The target was a STAS/SEC14 domain-containing protein from Myxococcaceae, possibly just one domain of it, with this sequence: MAQSGEWVVGNHQLRFESPDILWTRVRGWITAEDAPRWVDILREVTSRGPVYCVVEMVPMEGFPYPRLSQEARQYLARNSSSDWFRGMVYVGGGLLQKITAKGVTMAMLLSGKKRFDVEFVDSVEAARKWIDRNRATPPR

The starting design was a minibinder of 89 residues: SKKEKKEKRDKDMLEGLRKLKAFLKETVKKGEPDKRWKKFKKENKGFSKELMMALEVLFLAIKDNMETMKKYVERIDETIDHVKELMKQ

Structure prediction before any mutation:
Amino acid sequence: MAQSGEWVVGNHQLRFESPDILWTRVRGWITAEDAPRWVDILREVTSRGPVYCVVEMVPMEGFPYPRLSQEARQYLARNSSSDWFRGMVYVGGGLLQKITAKGVTMAMLLSGKKRFDVEFVDSVEAARKWIDRNRATPPR
Amino acid sequence: SKKEKKEKRDKDMLEGLRKLKAFLKETVKKGEPDKRWKKFKKENKGFSKELMMALEVLFLAIKDNMETMKKYVERIDETIDHVKELMKQ
């Protein structure tokens, strides 16, 4: 089943909008228990081409990372590809979440062969508008 | 006050990123990323748990590839500038 779906992974929600937008809502960090399912969903939705990934960052008041967060990061790094993405749009989030997202995304871009644009916006509506503009812009 | 807590958090974030930059530059030169990271955490216990965990996530994302770490050091000022812009909001 390649092209439709809604998923719940831990506290996170994912929804694929055909043909190429993966909408996600992230509450906290992707844990070691979450990472394999996250990767499997990404492989499925990108099976016919790269996607825009929208990451809505739910504001956090506390920041206790699970002890296994290093393992989740290593799993994602070993099993993810920058080729999966046409673009990445982060929505909302607190200052710490935005900086973490920017840093991790930069590391992915610097380690990968394929580049994609990254943007930060304040709403899902703004994310869609950015995607529309990005589709219309010639590759750099 | 809430304003004072926000200002301290924002200042600590900028300081944390600057210290992370210095740490990464030294680590690229001298290696031993895990050993150096343990020392970095010890030397910076004054930062909140949340800030230290965020810095660690950034480090862990790049620690296994020195070439990526070199490139990241060259680009980390973009992240610092973005933080400064967000602090104006």

The site centred on a helical stretch of the target from Leu95 to Ser111. It offered hydrophobic side chains such as Leu96, Ile99, Met106 and Leu110, interspersed with the small Gly103 and Ala107. The binder's fourth helix ran along this stretch, and its first helix contributed Met13. Its third helix also reached the target's Trp29, Tyr65, Gln70 and Arg73.

All structures and outcomes described here were computed, and none was tested by experiment. Each trial made one or two swaps in the baseline, meaning the best binder up to that point, and was compared with it.

## Trial 1: position 51

With tyrosine in place of Leu51, the binder was predicted to bind worse. This third-helix leucine had only grazed the target's Leu96. The variant could not be placed on the target with confidence, so there were no new contacts to read. The larger, more polar ring may have fitted poorly, and leucine stayed.

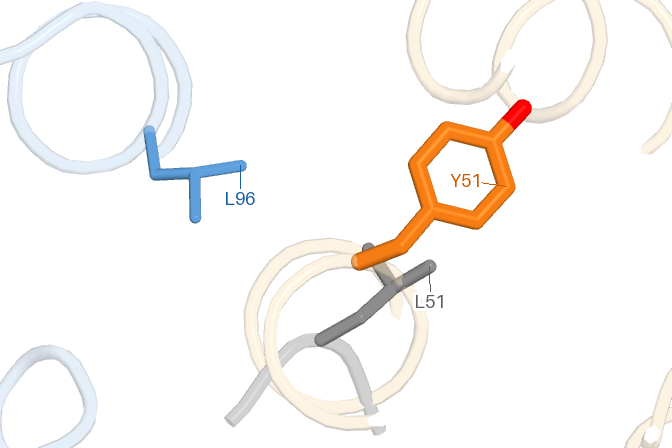
Tyrosine (orange) in place of the binder's Leu51 (gray), with the target's Leu96 in blue. Each close-up shows one of several predicted models, with close polar atoms joined by dashes; the text follows the consensus of the predictions, so the two can differ.

## Trial 2: position 62

Arginine in place of Ile62 came out far behind in the prediction and was dropped. Isoleucine, on the third helix, had rested against the target's Ala107, whereas the variant had no reliable bound arrangement. A long, charged side chain is costly to bury and probably did not suit this nonpolar spot.

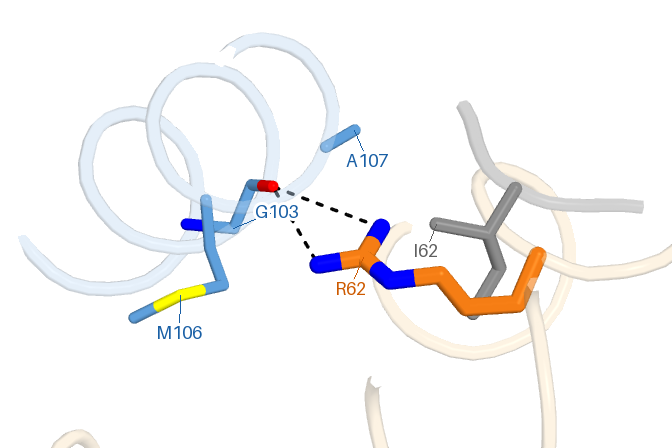
Arginine in place of the binder's Ile62, with the target's Gly103, Met106 and Ala107.

## Trial 3: positions 57 and 78

Threonine in place of Val57, together with asparagine in place of Glu78, left predicted binding about unchanged. Threonine, similar to valine in shape, kept the contact with the target's Thr100 but lost Trp29. Glu78 had only brushed the target's Lys102 and Met106, and asparagine made no lasting contact. Neither swap was carried forward.

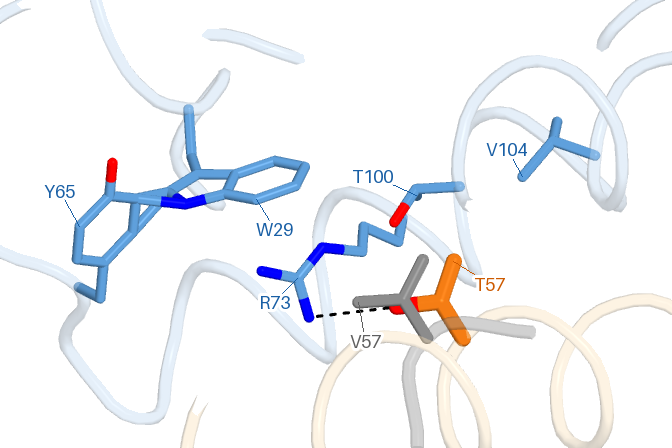
Threonine in place of the binder's Val57, with target residues including Trp29, Arg73 and Thr100.

## Trial 4: position 50

With tyrosine in place of Glu50, the design came out level in the prediction. Glutamate had scarcely reached the target's Leu96. Tyrosine lay against the target's loop at Pro64 and Tyr65 and hydrogen-bonded to the backbone of Phe63 and Tyr65. A richer set of contacts need not mean a better design, and the baseline kept glutamate.

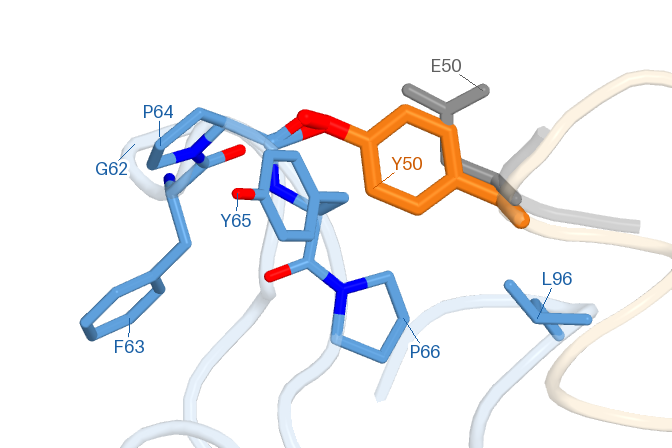
Tyrosine in place of the binder's Glu50, with the target's Gly62 to Pro66 and Leu96.

## Trial 5: position 68

Asparagine in place of Thr68 sharply reduced predicted binding. Threonine, on the fourth helix, had sat against the target's Ser111, and after the swap the binder's placement became uncertain. Both residues are polar, but asparagine lacks threonine's methyl group and its branch next to the backbone, which may have mattered for packing. Threonine was retained.

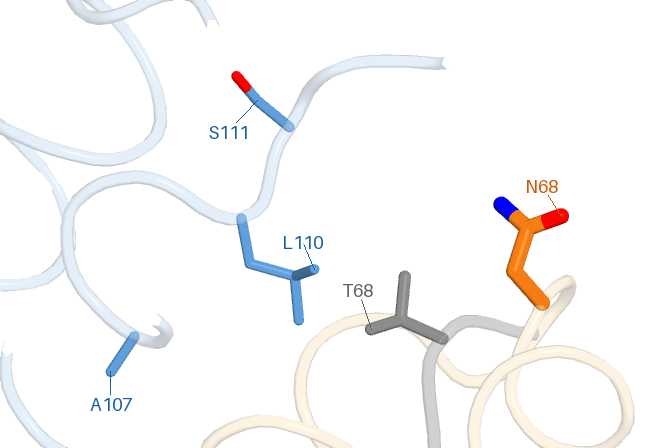
Asparagine in place of the binder's Thr68, with the target's Ala107, Leu110 and Ser111.

## Trial 6: position 75

The variant with leucine in place of Arg75 was predicted to bind worse. Arginine had leaned on the target's Met106 while lying near the target's Arg115. Removing one of two neighbouring positive charges can relieve repulsion, yet this variant gave no dependable complex. The contacts did not explain the loss, and arginine remained.

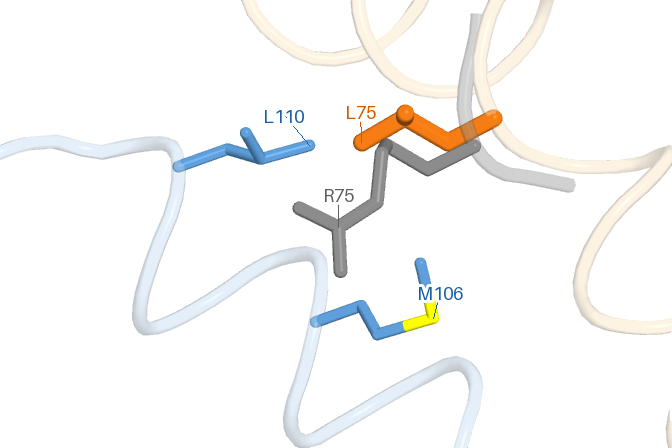
Leucine in place of the binder's Arg75, with the target's Met106 and Leu110.

## Trial 7: positions 68 and 87

Glutamine in place of Thr68 and leucine in place of Met87 together came out behind in the prediction. The original residues had touched the target's Ser111 and Leu95, respectively, but the variant's position was too uncertain to assign contacts. Glutamine may have shared asparagine's drawback, although the two swaps could not be judged separately. Both were discarded.

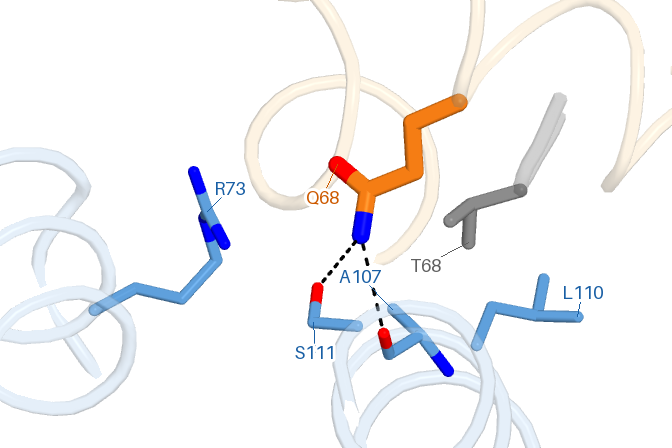
Glutamine in place of the binder's Thr68, with the target's Arg73, Ala107, Leu110 and Ser111.

## Trial 8: positions 53 and 82

With valine in place of Met53 and phenylalanine in place of His82, predicted binding was improved. Methionine had packed against the target's Tyr65, while valine only skimmed Phe63. Phenylalanine kept histidine's contacts with the target's Lys102 and Phe120 and added Lys98. Elsewhere, the binder's Tyr72 gained contact with the target's Ala107.

A nonpolar ring plausibly suited an aromatic neighbour and the hydrocarbon stems of the lysines, but neither swap was tested alone. The pair entered the baseline.

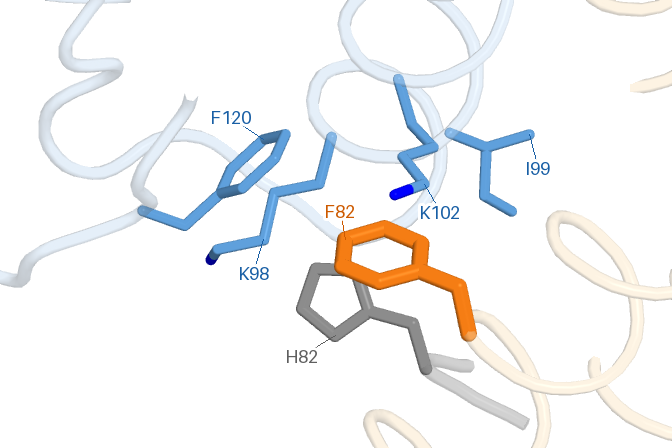
Phenylalanine in place of the binder's His82, with the target's Lys98, Ile99, Lys102 and Phe120.

## Trial 9: position 80

Leucine in place of Ile80 made no appreciable difference to predicted binding. Neither side chain held a consistent contact with the target from this fourth-helix position, which probably explained why so conservative a swap mattered little. It was not adopted.

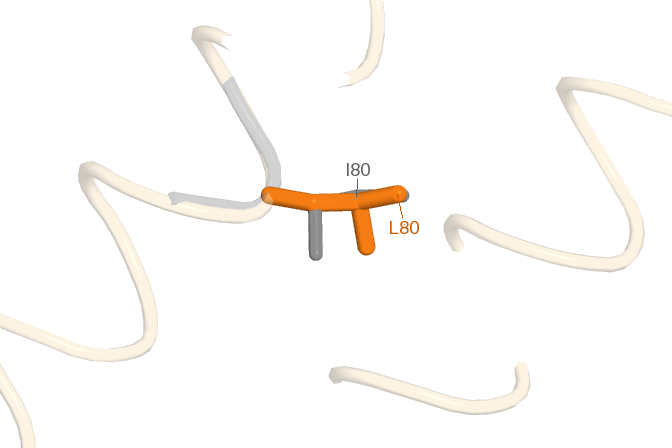
Leucine in place of the binder's Ile80, with no target residue near enough to be drawn.

## Trial 10: position 60

Threonine in place of Leu60 reduced predicted binding. Leucine had extended from the third helix to lie against the target's Gln70, whereas threonine made only a glancing contact with Arg73. The shorter side chain seemed to lack the reach for this part of the site, and leucine was kept.

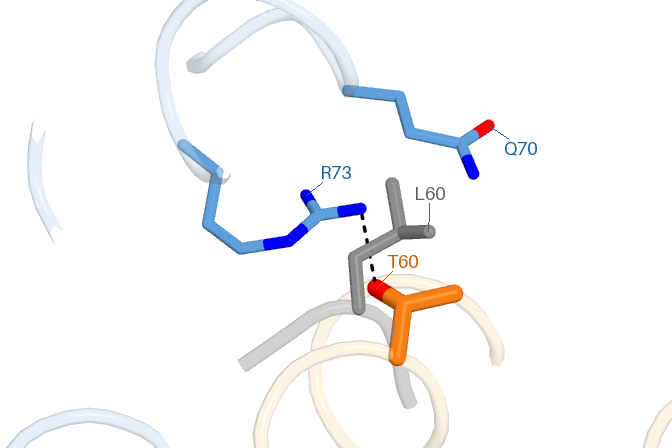
Threonine in place of the binder's Leu60, with the target's Gln70 and Arg73.

## Trial 11: position 62

With valine in place of Ile62, the binder was predicted to bind better. Valine touched the target's Ala107 more lightly than isoleucine had, while the binder's Val53 and Arg75 picked up contacts with the target's Pro66 and Met106, respectively. Trimming a carbon may have let the surrounding surfaces settle together. Limited room here would also fit the result with arginine. This variant became the baseline.

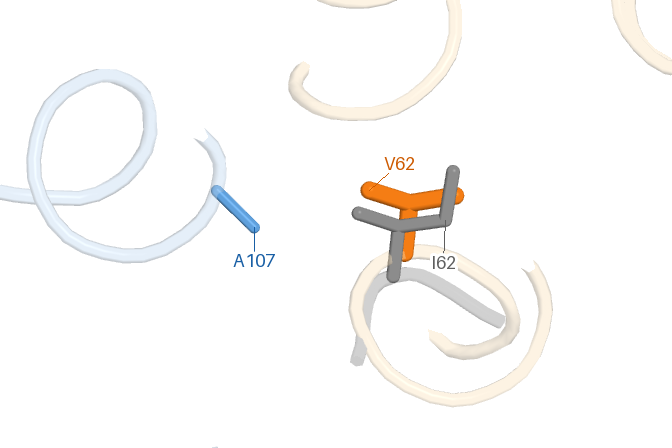
Valine in place of the binder's Ile62, with the target's Ala107.

## Trial 12: positions 49 and 72

Proline in place of Lys49, combined with phenylalanine in place of Tyr72, came out roughly even in the prediction. Position 49 had no stable target contact before or after. Phenylalanine covered the target's Gly103, Met106 and Leu110 as tyrosine had, and also met Ala107, while the binder's Arg75 lost the target's Met106. The ring thus appeared to matter more than its hydroxyl. The baseline stayed as it was.

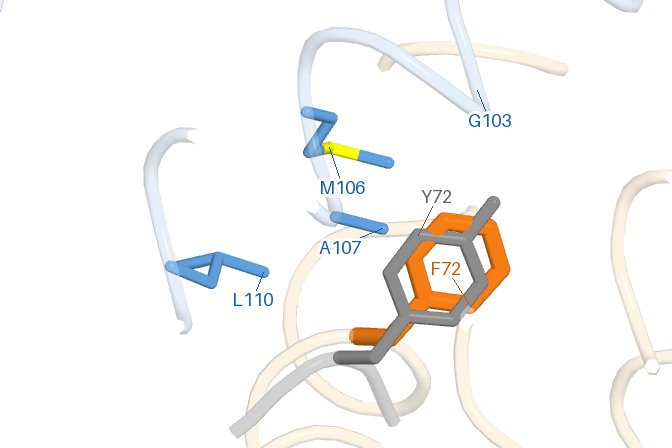
Phenylalanine in place of the binder's Tyr72, with the target's Gly103, Met106, Ala107 and Leu110.

## Trial 13: positions 58 and 60

A design with histidine in place of Leu58 and methionine in place of Leu60 was predicted to bind worse. Leu58 had rested on the target's Thr100 and Gly103. Histidine met Ile99 and Gly103 and hydrogen-bonded to the Ile99 backbone. Methionine kept the contact with the target's Gln70 and added packing and a backbone hydrogen bond with Arg73. Burying a polar ring may have cost more than these contacts returned, though either swap could have been responsible. Neither was kept.

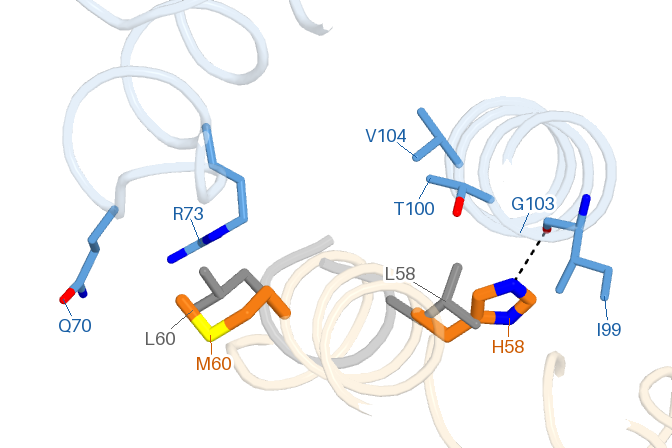
Histidine and methionine in place of the binder's Leu58 and Leu60, with target residues including Gln70, Arg73, Ile99 and Gly103.

## Trial 14: position 58

Phenylalanine in place of Leu58 came out behind in the prediction. Like histidine, it kept the target's Gly103 but traded Thr100 for Ile99. The binder's Tyr72 also lost the target's Gly103, and its Arg75 lost the target's Met106. Glycine lets a partner helix approach closely, and a rigid ring may have hindered that approach. Leucine stayed.

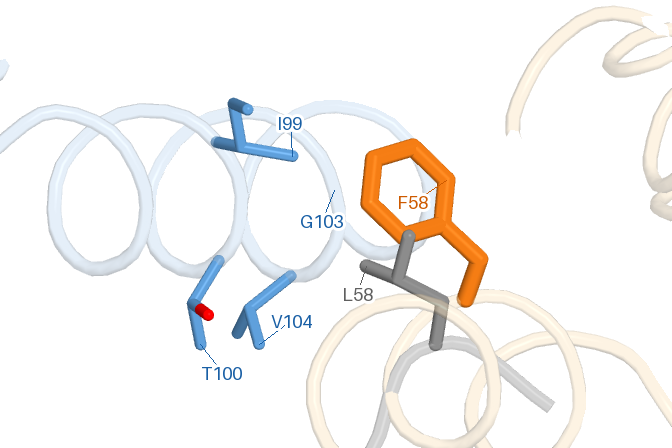
Phenylalanine in place of the binder's Leu58, with the target's Ile99, Thr100, Gly103 and Val104.

## Trial 15: position 68

With isoleucine in place of Thr68, predicted binding was essentially unchanged. Both side chains lay against the target's Leu110 and Ser111. Both also branch next to the backbone, unlike asparagine and glutamine, which suggested that shape mattered more here than the hydroxyl did. The baseline retained threonine.

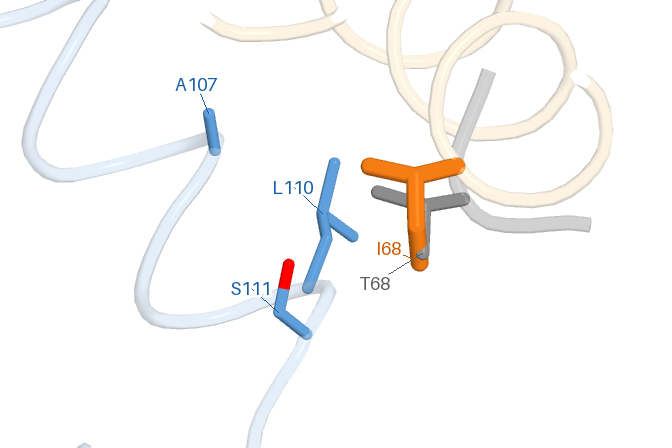
Isoleucine in place of the binder's Thr68, with the target's Ala107, Leu110 and Ser111.

## Trial 16: position 79

Leucine in place of Thr79 came out ahead in the prediction. From the fourth helix, threonine had touched the target's Lys102, and leucine extended that contact to Gly103. The longer nonpolar side chain probably filled space above the glycine. The swap was carried forward, even though the binder's Glu50, Val53 and Arg75 lost their respective contacts with the target's Phe63, Pro66 and Met106.

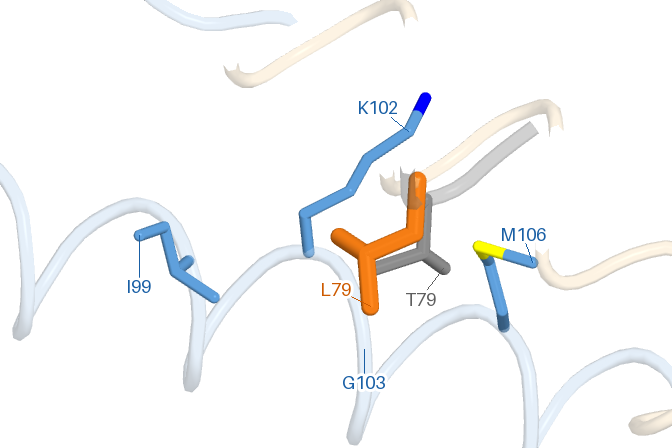
Leucine in place of the binder's Thr79, with the target's Ile99, Lys102, Gly103 and Met106.

## Trial 17: position 13

Isoleucine in place of Met13 improved predicted binding and was kept. Methionine had reached from the first helix to the target's Leu95, Leu96 and Ile99. Isoleucine held the leucines but gave up Ile99, while the binder's Leu79 gained the target's Met106. A shorter, less flexible hydrophobic side chain may have allowed a closer fit further along the interface.

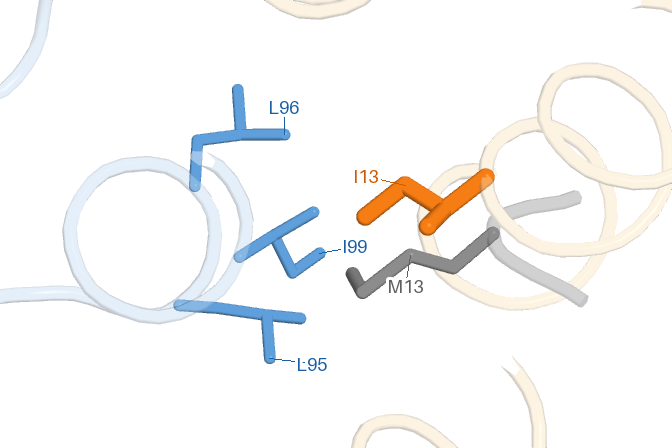
Isoleucine in place of the binder's Met13, with the target's Leu95, Leu96 and Ile99.

## The resulting design and what the target favored

The best design carried Ile13, Val53, Val62, Leu79 and Phe82. It was predicted to bind far better than the start, with a confidently modelled interface, and had this sequence: SKKEKKEKRDKDILEGLRKLKAFLKETVKKGEPDKRWKKFKKENKGFSKELMVALEVLFLAVKDNMETMKKYVERIDELIDFVKELMKQ

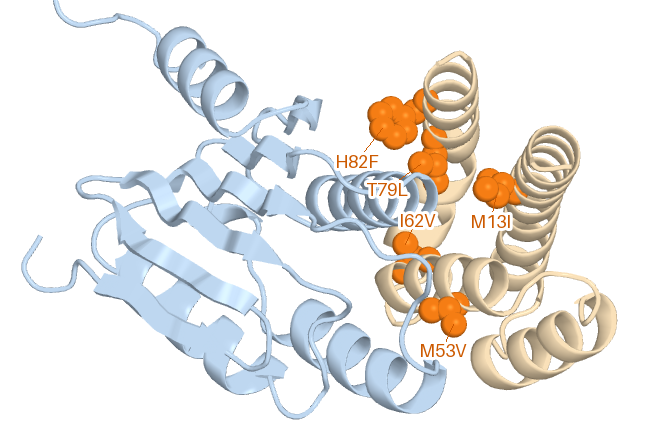
The whole final complex, with the target in pale blue, the binder in pale orange and the side chains that differ from the start as orange spheres.

The predictions favored a largely nonpolar binder face along the target's stretch from Leu95 to Ser111. On the binder's fourth helix, that meant an aromatic ring at 72 over the target's Met106 and Leu110, and leucine at 79 over the target's Gly103. Phenylalanine at 82, favored jointly with valine at 53, sat among the target's Lys98, Lys102 and Phe120. Position 68 accepted threonine or isoleucine, and arginine was preferred to leucine at 75. The binder's Val83 and Leu86 extended this face but were never varied.

Elsewhere on the binder, the predictions favored aliphatic side chains of closely matched size: isoleucine at 13 against the target's Leu95 and Leu96, leucine at 58 against its Gly103, leucine at 60 reaching its Gln70, and a compact valine at 62. They argued against tyrosine at 51, rings at 58, threonine at 60, arginine at 62 and amides, most clearly asparagine, at 68. Added hydrogen bonds were no guarantee of better predicted binding, and the fit of the nonpolar side chains appeared to count for more.